Q: The target is an antitoxin Xre/MbcA/ParS-like toxin-binding domain-containing protein from Dyella, possibly a single domain of it: MDSSLISDCAAHVLSIAENLSGDHDRAVAWLKESLATFDGKSALELIAEGRTDAVLRYLASIESGYVG

The starting binder is a nanobody, numbered sequentially rather than by an antibody scheme: QVQLVETGGGLVQTGGSLRLSCKASGRTDNIVYMGWFRQAPGKERDFVAKIRWSTGSTTYADSVKGRFTISRDNASNMVYLLMNNLKPEDTAVYYCAAIILGSDKPIGPDGYQYWGQGTQVTVSS

Predicted structure:
Amino acid sequence: MDSSLISDCAAHVLSIAENLSGDHDRAVAWLKESLATFDGKSALELIAEGRTDAVLRYLASIESGYVG
Amino acid sequence: QVQLVETGGGLVQTGGSLRLSCKASGRTDNIVYMGWFRQAPGKERDFVAKIRWSTGSTTYADSVKGRFTISRDNASNMVYLLMNNLKPEDTAVYYCAAIILGSDKPIGPDGYQYWGQGTQVTVSS
């Protein structure tokens, strides 16, 4: 994947995470954190692998909050 | 990991008030939502109220709107439920719940990952 495309995807994902967390530094920390829901990979690693859609689906599930 | 602990439940007469509290501890850096649910005997767990942690925006179930108020204190990681004009129908175990960005817990029903053990509210005639 082109490094420019990875940067654009990461910026997009970071923007969403920042809105959810309310803090830039915490969103950046999350982006680098290995998660079990990502099979031990970070969101950045998924983006670099071309799997940005998986990261976006995770964030959408968090954003919904409650359905009922 | 995150732990949620509810306090403030008890016995109150119809028309009375109670304030429930929930303390979140552990990895609480990225709380997205906190909320209150309740479960009466023989019934399913029902949504009561939620608050978007970063903005303070609130949502209520129709059955409690105008009577209950959810609020938060970001500095102490506390969420509160002020319950006014209580009715016998409000009798239930009340649960605090949370959605946290970066949690290792799977997304559960309704999206909430962490749940407290509950606090009993009993409203007498």

Where do they meet?

A: All structures and binding outcomes here are predicted, not measured. The site is mostly helical, spanning target residues A17 to T37 and R57 to G68. The binder's CDR1 lies against target L20, S21 and R26, CDR2 reaches N19 and Y66, and CDR3 covers a largely hydrophobic patch including W30, Y58 and I62.

Q: Is the effect of the binder change G102→W on affinity positive, negative or null?

A: Negative, by prediction. In CDR3, G102 hydrogen-bonds through its backbone to target Y58. With tryptophan, no reliable complex emerges, perhaps because the loop has no room for so large a ring.

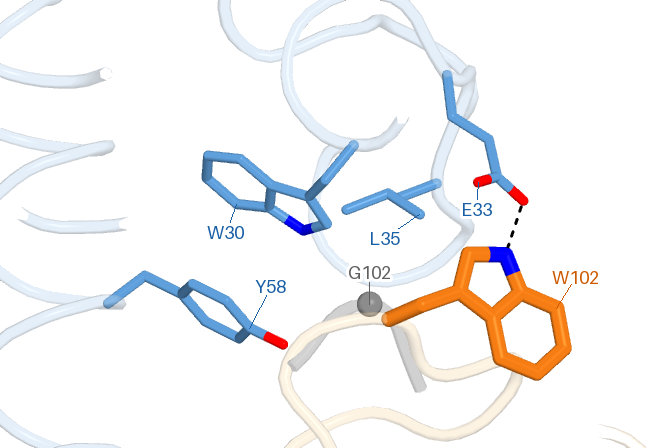
G102→W near target W30, E33, L35 and Y58, with the old side chain gray, the new one orange and target residues blue. Dashes in these pictures mark polar contacts in a single prediction; the text follows the consensus of the predictions, so the two can differ.

Q: Compare V32→G + R52→P with the starting baseline: which binds more tightly?

A: The baseline, by a wide predicted margin. V32 in CDR1 rests on target L20 and I62, while R52 in CDR2 hydrogen-bonds to N19. Glycine removes the hydrophobic side chain and proline the hydrogen-bond donors, so either could explain why the variant cannot be placed with confidence.

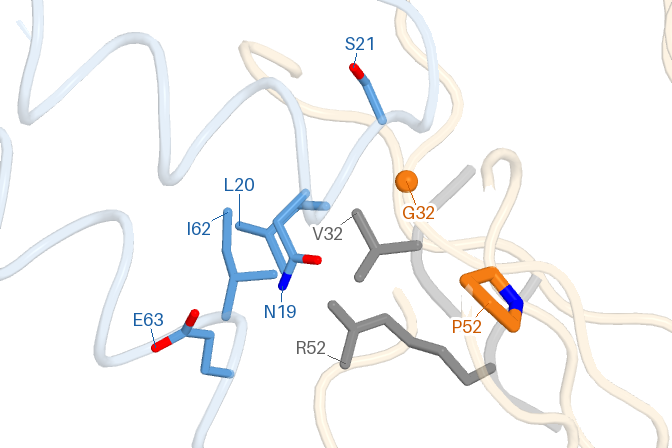
V32→G + R52→P beside target N19, L20 and I62.

Q: Would I107→V tighten or loosen the grip on the target?

A: Likely neither, the predictions say, so the baseline stays. I107 in CDR3 only grazes target S61 and I62, and the shorter valine settles against both. Binder F47 and K50 gain contact with target V67, while binder D110 leaves Y66, apparently an even trade.

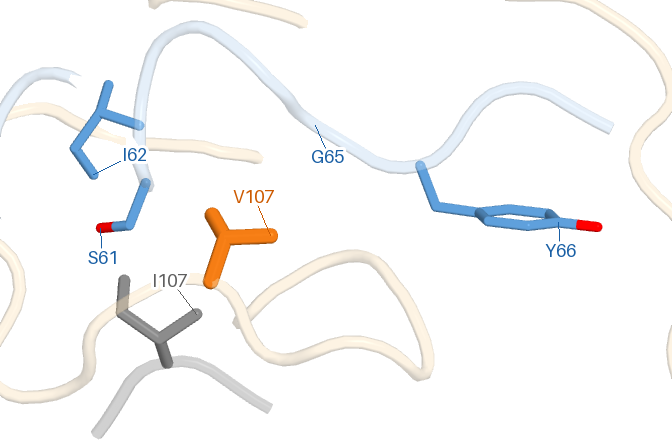
I107→V beside target S61, I62, G65 and Y66.

Q: What is the effect of Y33→V + S103→G on affinity?

A: Positive, as modelled, and this becomes the baseline. Binder Y33 hydrogen-bonds to the backbone of target E63 and lies on G65; valine instead meets the ring of Y66, a suitable nonpolar partner. That target ring also gains binder I99 but loses F47, F37 and D110. Binder position 103 only brushes target Y58 either way, and neither change can be credited alone.

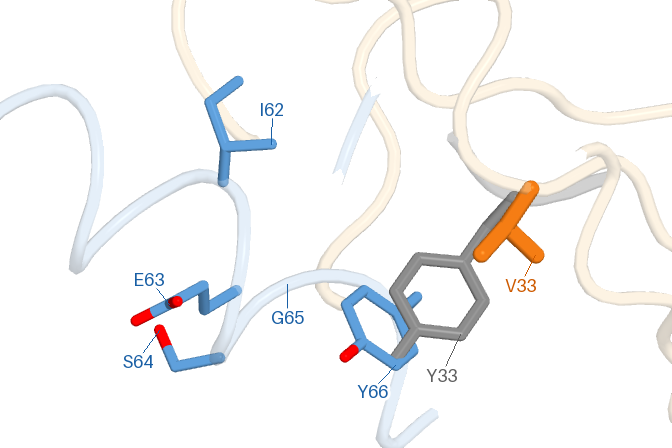
Y33→V beside target E63, G65 and Y66.

Q: Which binds more tightly, the L101→I variant or the baseline?

A: The baseline is predicted to, by far. L101 in CDR3 nestles against target A17 and W30, and the variant has no dependable binding position. Isoleucine is similarly hydrophobic but branches nearer the backbone, which suggests this spot selects for shape.

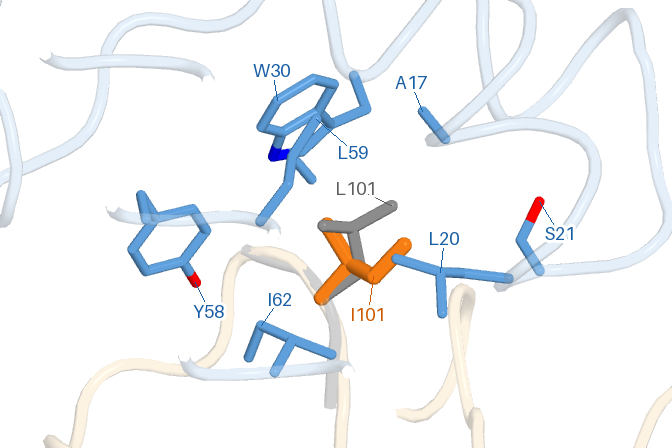
L101→I among target A17, L20, W30 and Y58.

Q: Would N30→S + G102→F tighten or loosen the grip?

A: Loosen it greatly, in the prediction, with no convincing complex. Binder N30 touches target S21 and hydrogen-bonds to R26, which serine may be too short to reach. Phenylalanine, like tryptophan earlier, may crowd the backbone bond from position 102 to target Y58. Their shares cannot be separated.

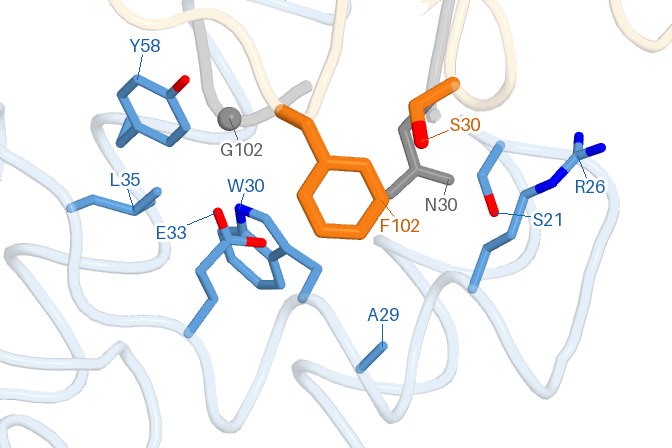
N30→S + G102→F near target S21, R26, W30 and Y58.

Q: Is N30→I + Y112→F positive, negative or null for affinity?

A: Null, as computed, so neither is kept. Isoleucine trades hydrogen bonds to target R26 for packing against S21, R26 and W30. In CDR3, F112 lacks the contact Y112 makes with target Y66. Binder K50 and R52 gain backbone partners around Y66 as R52 loses N19, so gains may offset losses.

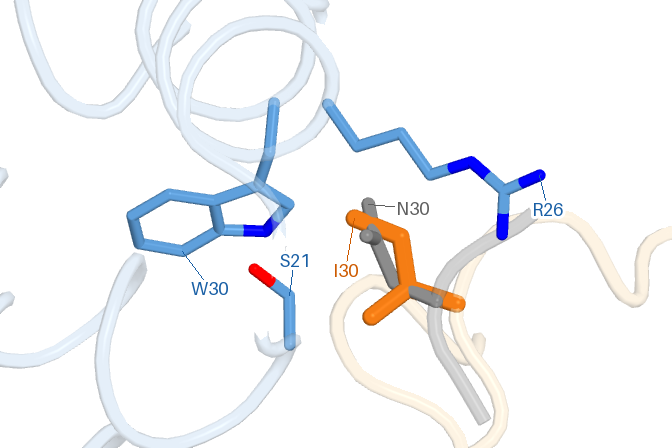
N30→I beside target S21, R26 and W30.

Q: Compare R52→S + D110→R with the baseline: which holds on better?

A: The predictions strongly favor the baseline and leave the variant's placement uncertain. R52 hydrogen-bonds to target Y66 and the N19 backbone, a span serine probably cannot bridge. D110 in CDR3 only skims target G65 and G68, though reversing its charge may also matter.

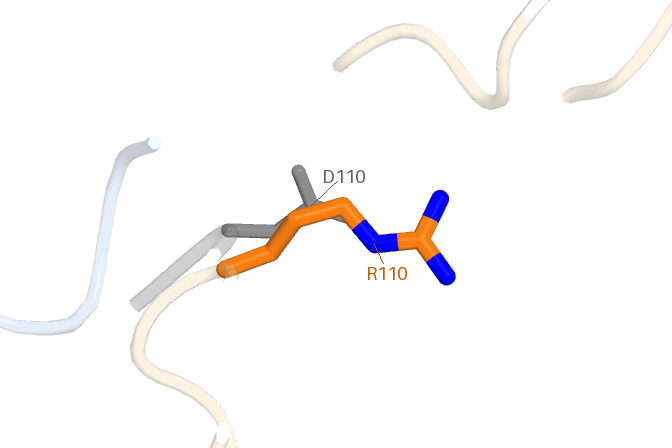
D110→R, with no target residue close enough to be drawn.

Q: Would I99→L strengthen or weaken the hold?

A: Neither is expected, and I99 stays. Both side chains at this CDR3 position lie against target I62, G65 and Y66. Binder R52 gains packing with Y66 while Y112 loses it. Branching seems less critical here than at position 101.

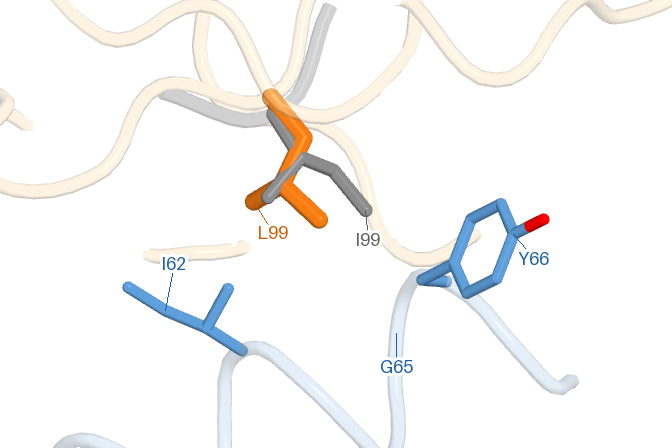
I99→L beside target I62, G65 and Y66.

Q: How does I107→V + Y112→F affect affinity?

A: Positively, by prediction, and both join the baseline. V107 rests on target S61 and I62 just as isoleucine does, while binder positions 112 and 99 lose contact with target Y66. The contacts do not explain the gain. Each change also appears in an earlier neutral variant, so context seems to matter.

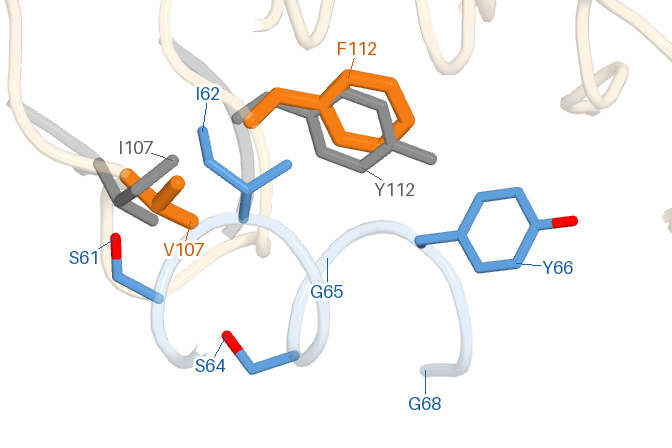
I107→V + Y112→F near target S61, I62 and Y66.

Q: Which is the tighter binder, V33→Y + G103→S or the baseline?

A: The baseline, by a large computed margin. Restoring these starting residues swaps valine's packing on target Y66 for a tyrosine that hardly reaches E63. Serine retains the backbone hydrogen bond that G103 now makes to target Y58. That points toward binder position 33, though the pair does not isolate it.

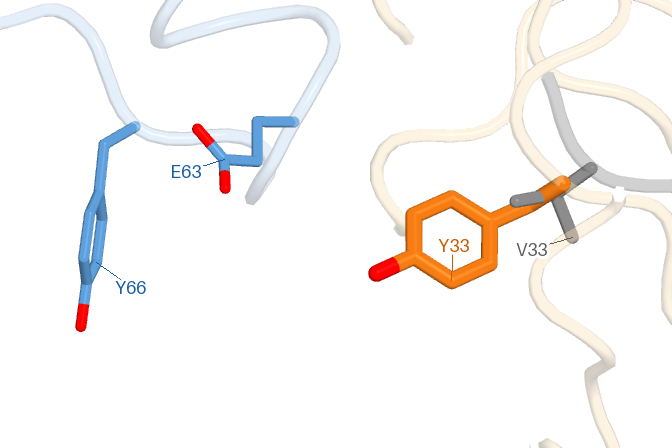
V33→Y beside target E63 and Y66.

Q: Would I99→V + L101→G tighten or loosen the grip?

A: Loosen it sharply, as modelled, leaving no trustworthy complex. I99 covers target I62 and G65, and L101 covers A17 and W30. Shortening one side chain and deleting the other probably strips CDR3 of much of its hydrophobic contact.

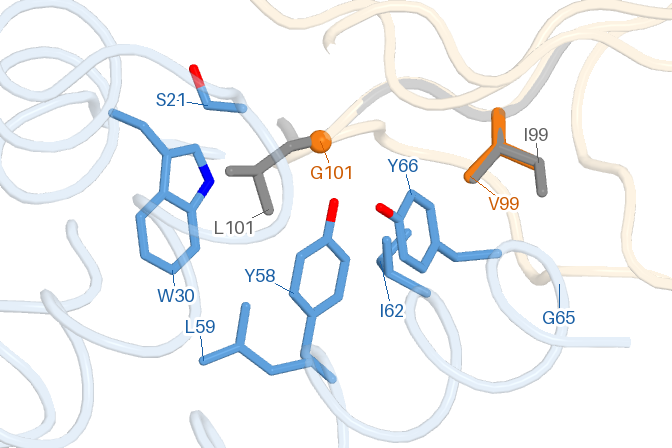
I99→V + L101→G laid onto the earlier design's pose, near target W30, Y58, I62 and G65.

Q: Is the effect of D29→S + G103→V positive, negative or null?

A: Negative for predicted affinity. In CDR1, serine preserves D29's backbone hydrogen bond to target R26. Valine loses G103's bond to target Y58, possibly because a branched residue restricts the loop. Binder N30 also loses its bond to target S21, and new contacts from binder L101 and D104 apparently do not compensate.

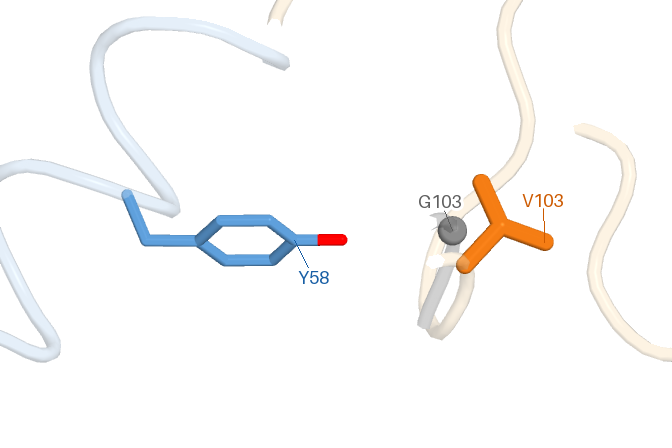
G103→V beside target Y58.

Q: Compare P106→E with the baseline: which binds more tightly?

A: The variant is predicted to, and it becomes the baseline. P106 in CDR3 has no lasting target contact, whereas glutamate lies against target S61. Binder V107 gains a backbone hydrogen bond to S61, and R52 gains a bond to target Y66. No salt bridge appears, so the benefit may come from relaxing proline's constraint on the loop.

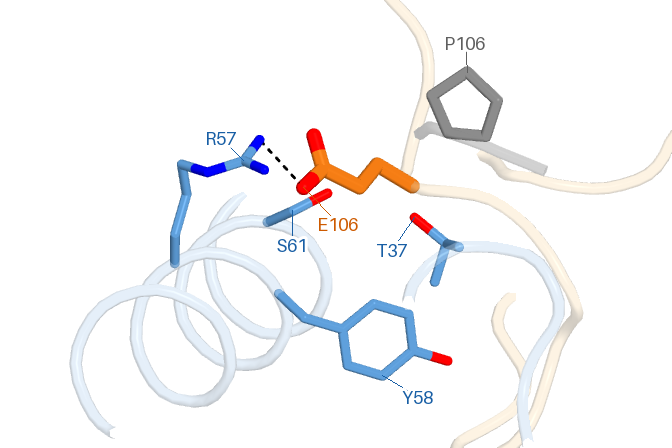
P106→E near target T37, R57, Y58 and S61.

Q: Would I100→V + Q113→M strengthen or weaken the hold?

A: Weaken it, according to the prediction. Both CDR3 residues sit at the fringe of target Y58 and I62; valine stays there, and methionine grazes only I62. These faint contacts explain little, although farther away binder R27 and N30 lose hydrogen bonds to target S34 and S21, while K50 and R52 gain others.

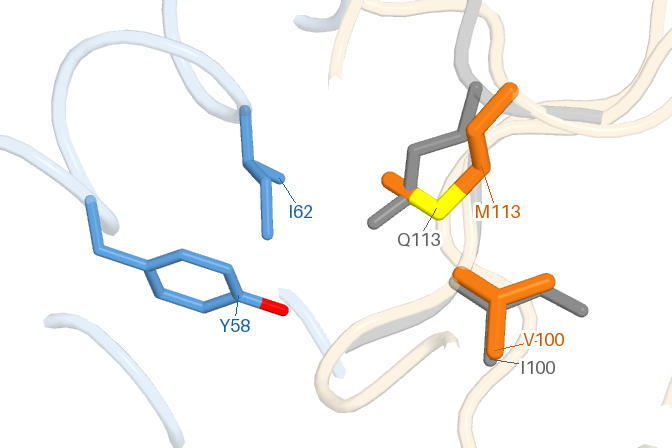
I100→V + Q113→M near target Y58 and I62.

Q: What effect does G103→D have on affinity?

A: A strongly negative one, as computed. Aspartate loses the backbone bond to target Y58 and only brushes that residue and T37. Binder E106 also comes off target S61, and R27 loses its bond to target S34. A charged side chain may fit poorly where the loop approaches so closely.

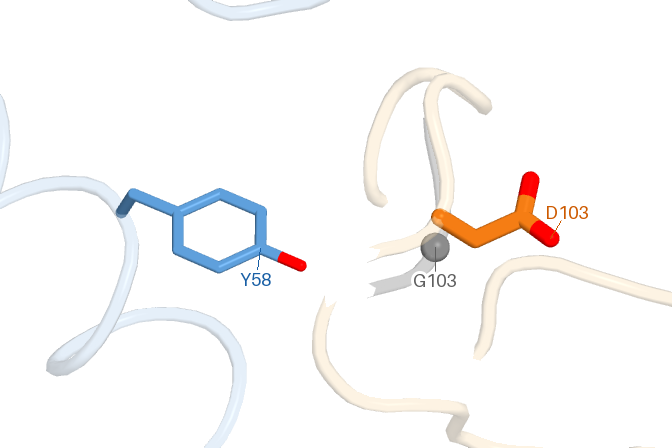
G103→D beside target Y58.

Q: Which binds more tightly, R27→A + R52→F or the baseline?

A: The baseline, with a large predicted advantage. R27 in CDR1 forms a salt bridge with target E33 and hydrogen-bonds to the S34 backbone; alanine does neither. Phenylalanine still lies on target Y66 but cannot make R52's hydrogen bonds to it or to the N19 and L20 backbones. Either loss could be responsible.

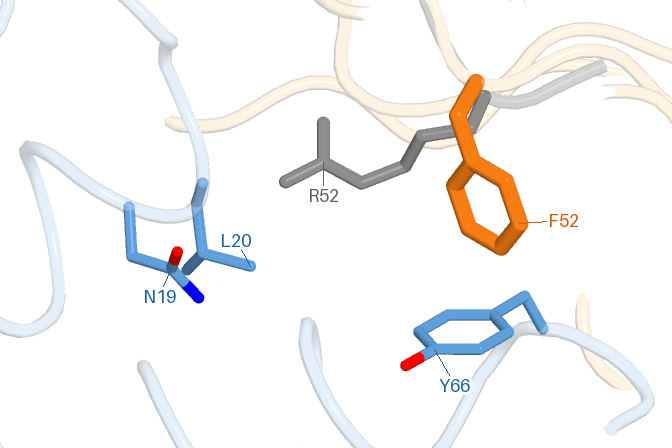
R52→F beside target N19, L20 and Y66.

Q: Which design is best overall?

A: The one carrying Y33→V + S103→G + P106→E + I107→V + Y112→F. It has a confidently modelled interface and is predicted to bind far better than the start: QVQLVETGGGLVQTGGSLRLSCKASGRTDNIVVMGWFRQAPGKERDFVAKIRWSTGSTTYADSVKGRFTISRDNASNMVYLLMNNLKPEDTAVYYCAAIILGGDKEVGPDGFQYWGQGTQVTVSS

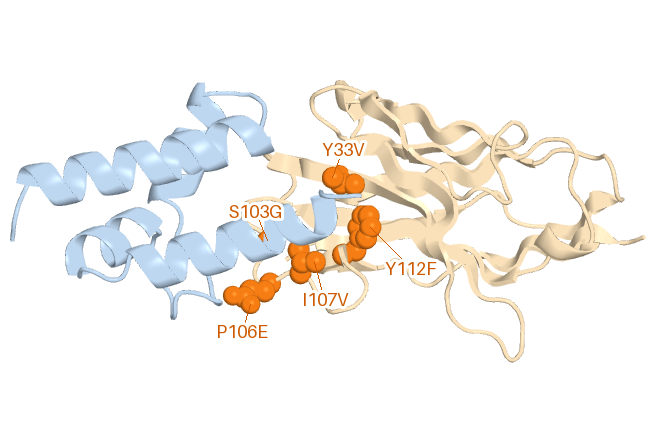
The whole final complex, with the target pale blue, the binder pale orange and side chains that differ from the start as orange spheres.

Q: What does this target want from a binder?

A: The predictions favor a hydrophobic center of well-fitted aliphatic side chains: leucine at binder position 101 against target A17 and W30, isoleucine or leucine at 99 against I62 and G65, and valines at 32, 33 and 107 across L20, Y66 and I62. They favor glycines at binder positions 102 and 103, whose backbones bond to target Y58, and glutamate over proline at 106, beside target S61.

Around that center, they favor long hydrogen-bond donors: binder R27 for target E33 and S34, and binder R52 for target N19, L20 and Y66. Binder N30 bonds to target S21 and R26, though isoleucine seems tolerable there. The predictions argue against aromatic bulk at 102, aspartate and perhaps valine at 103, and reshaping L101. Replacing either arginine also looks costly, although that evidence comes only from paired changes.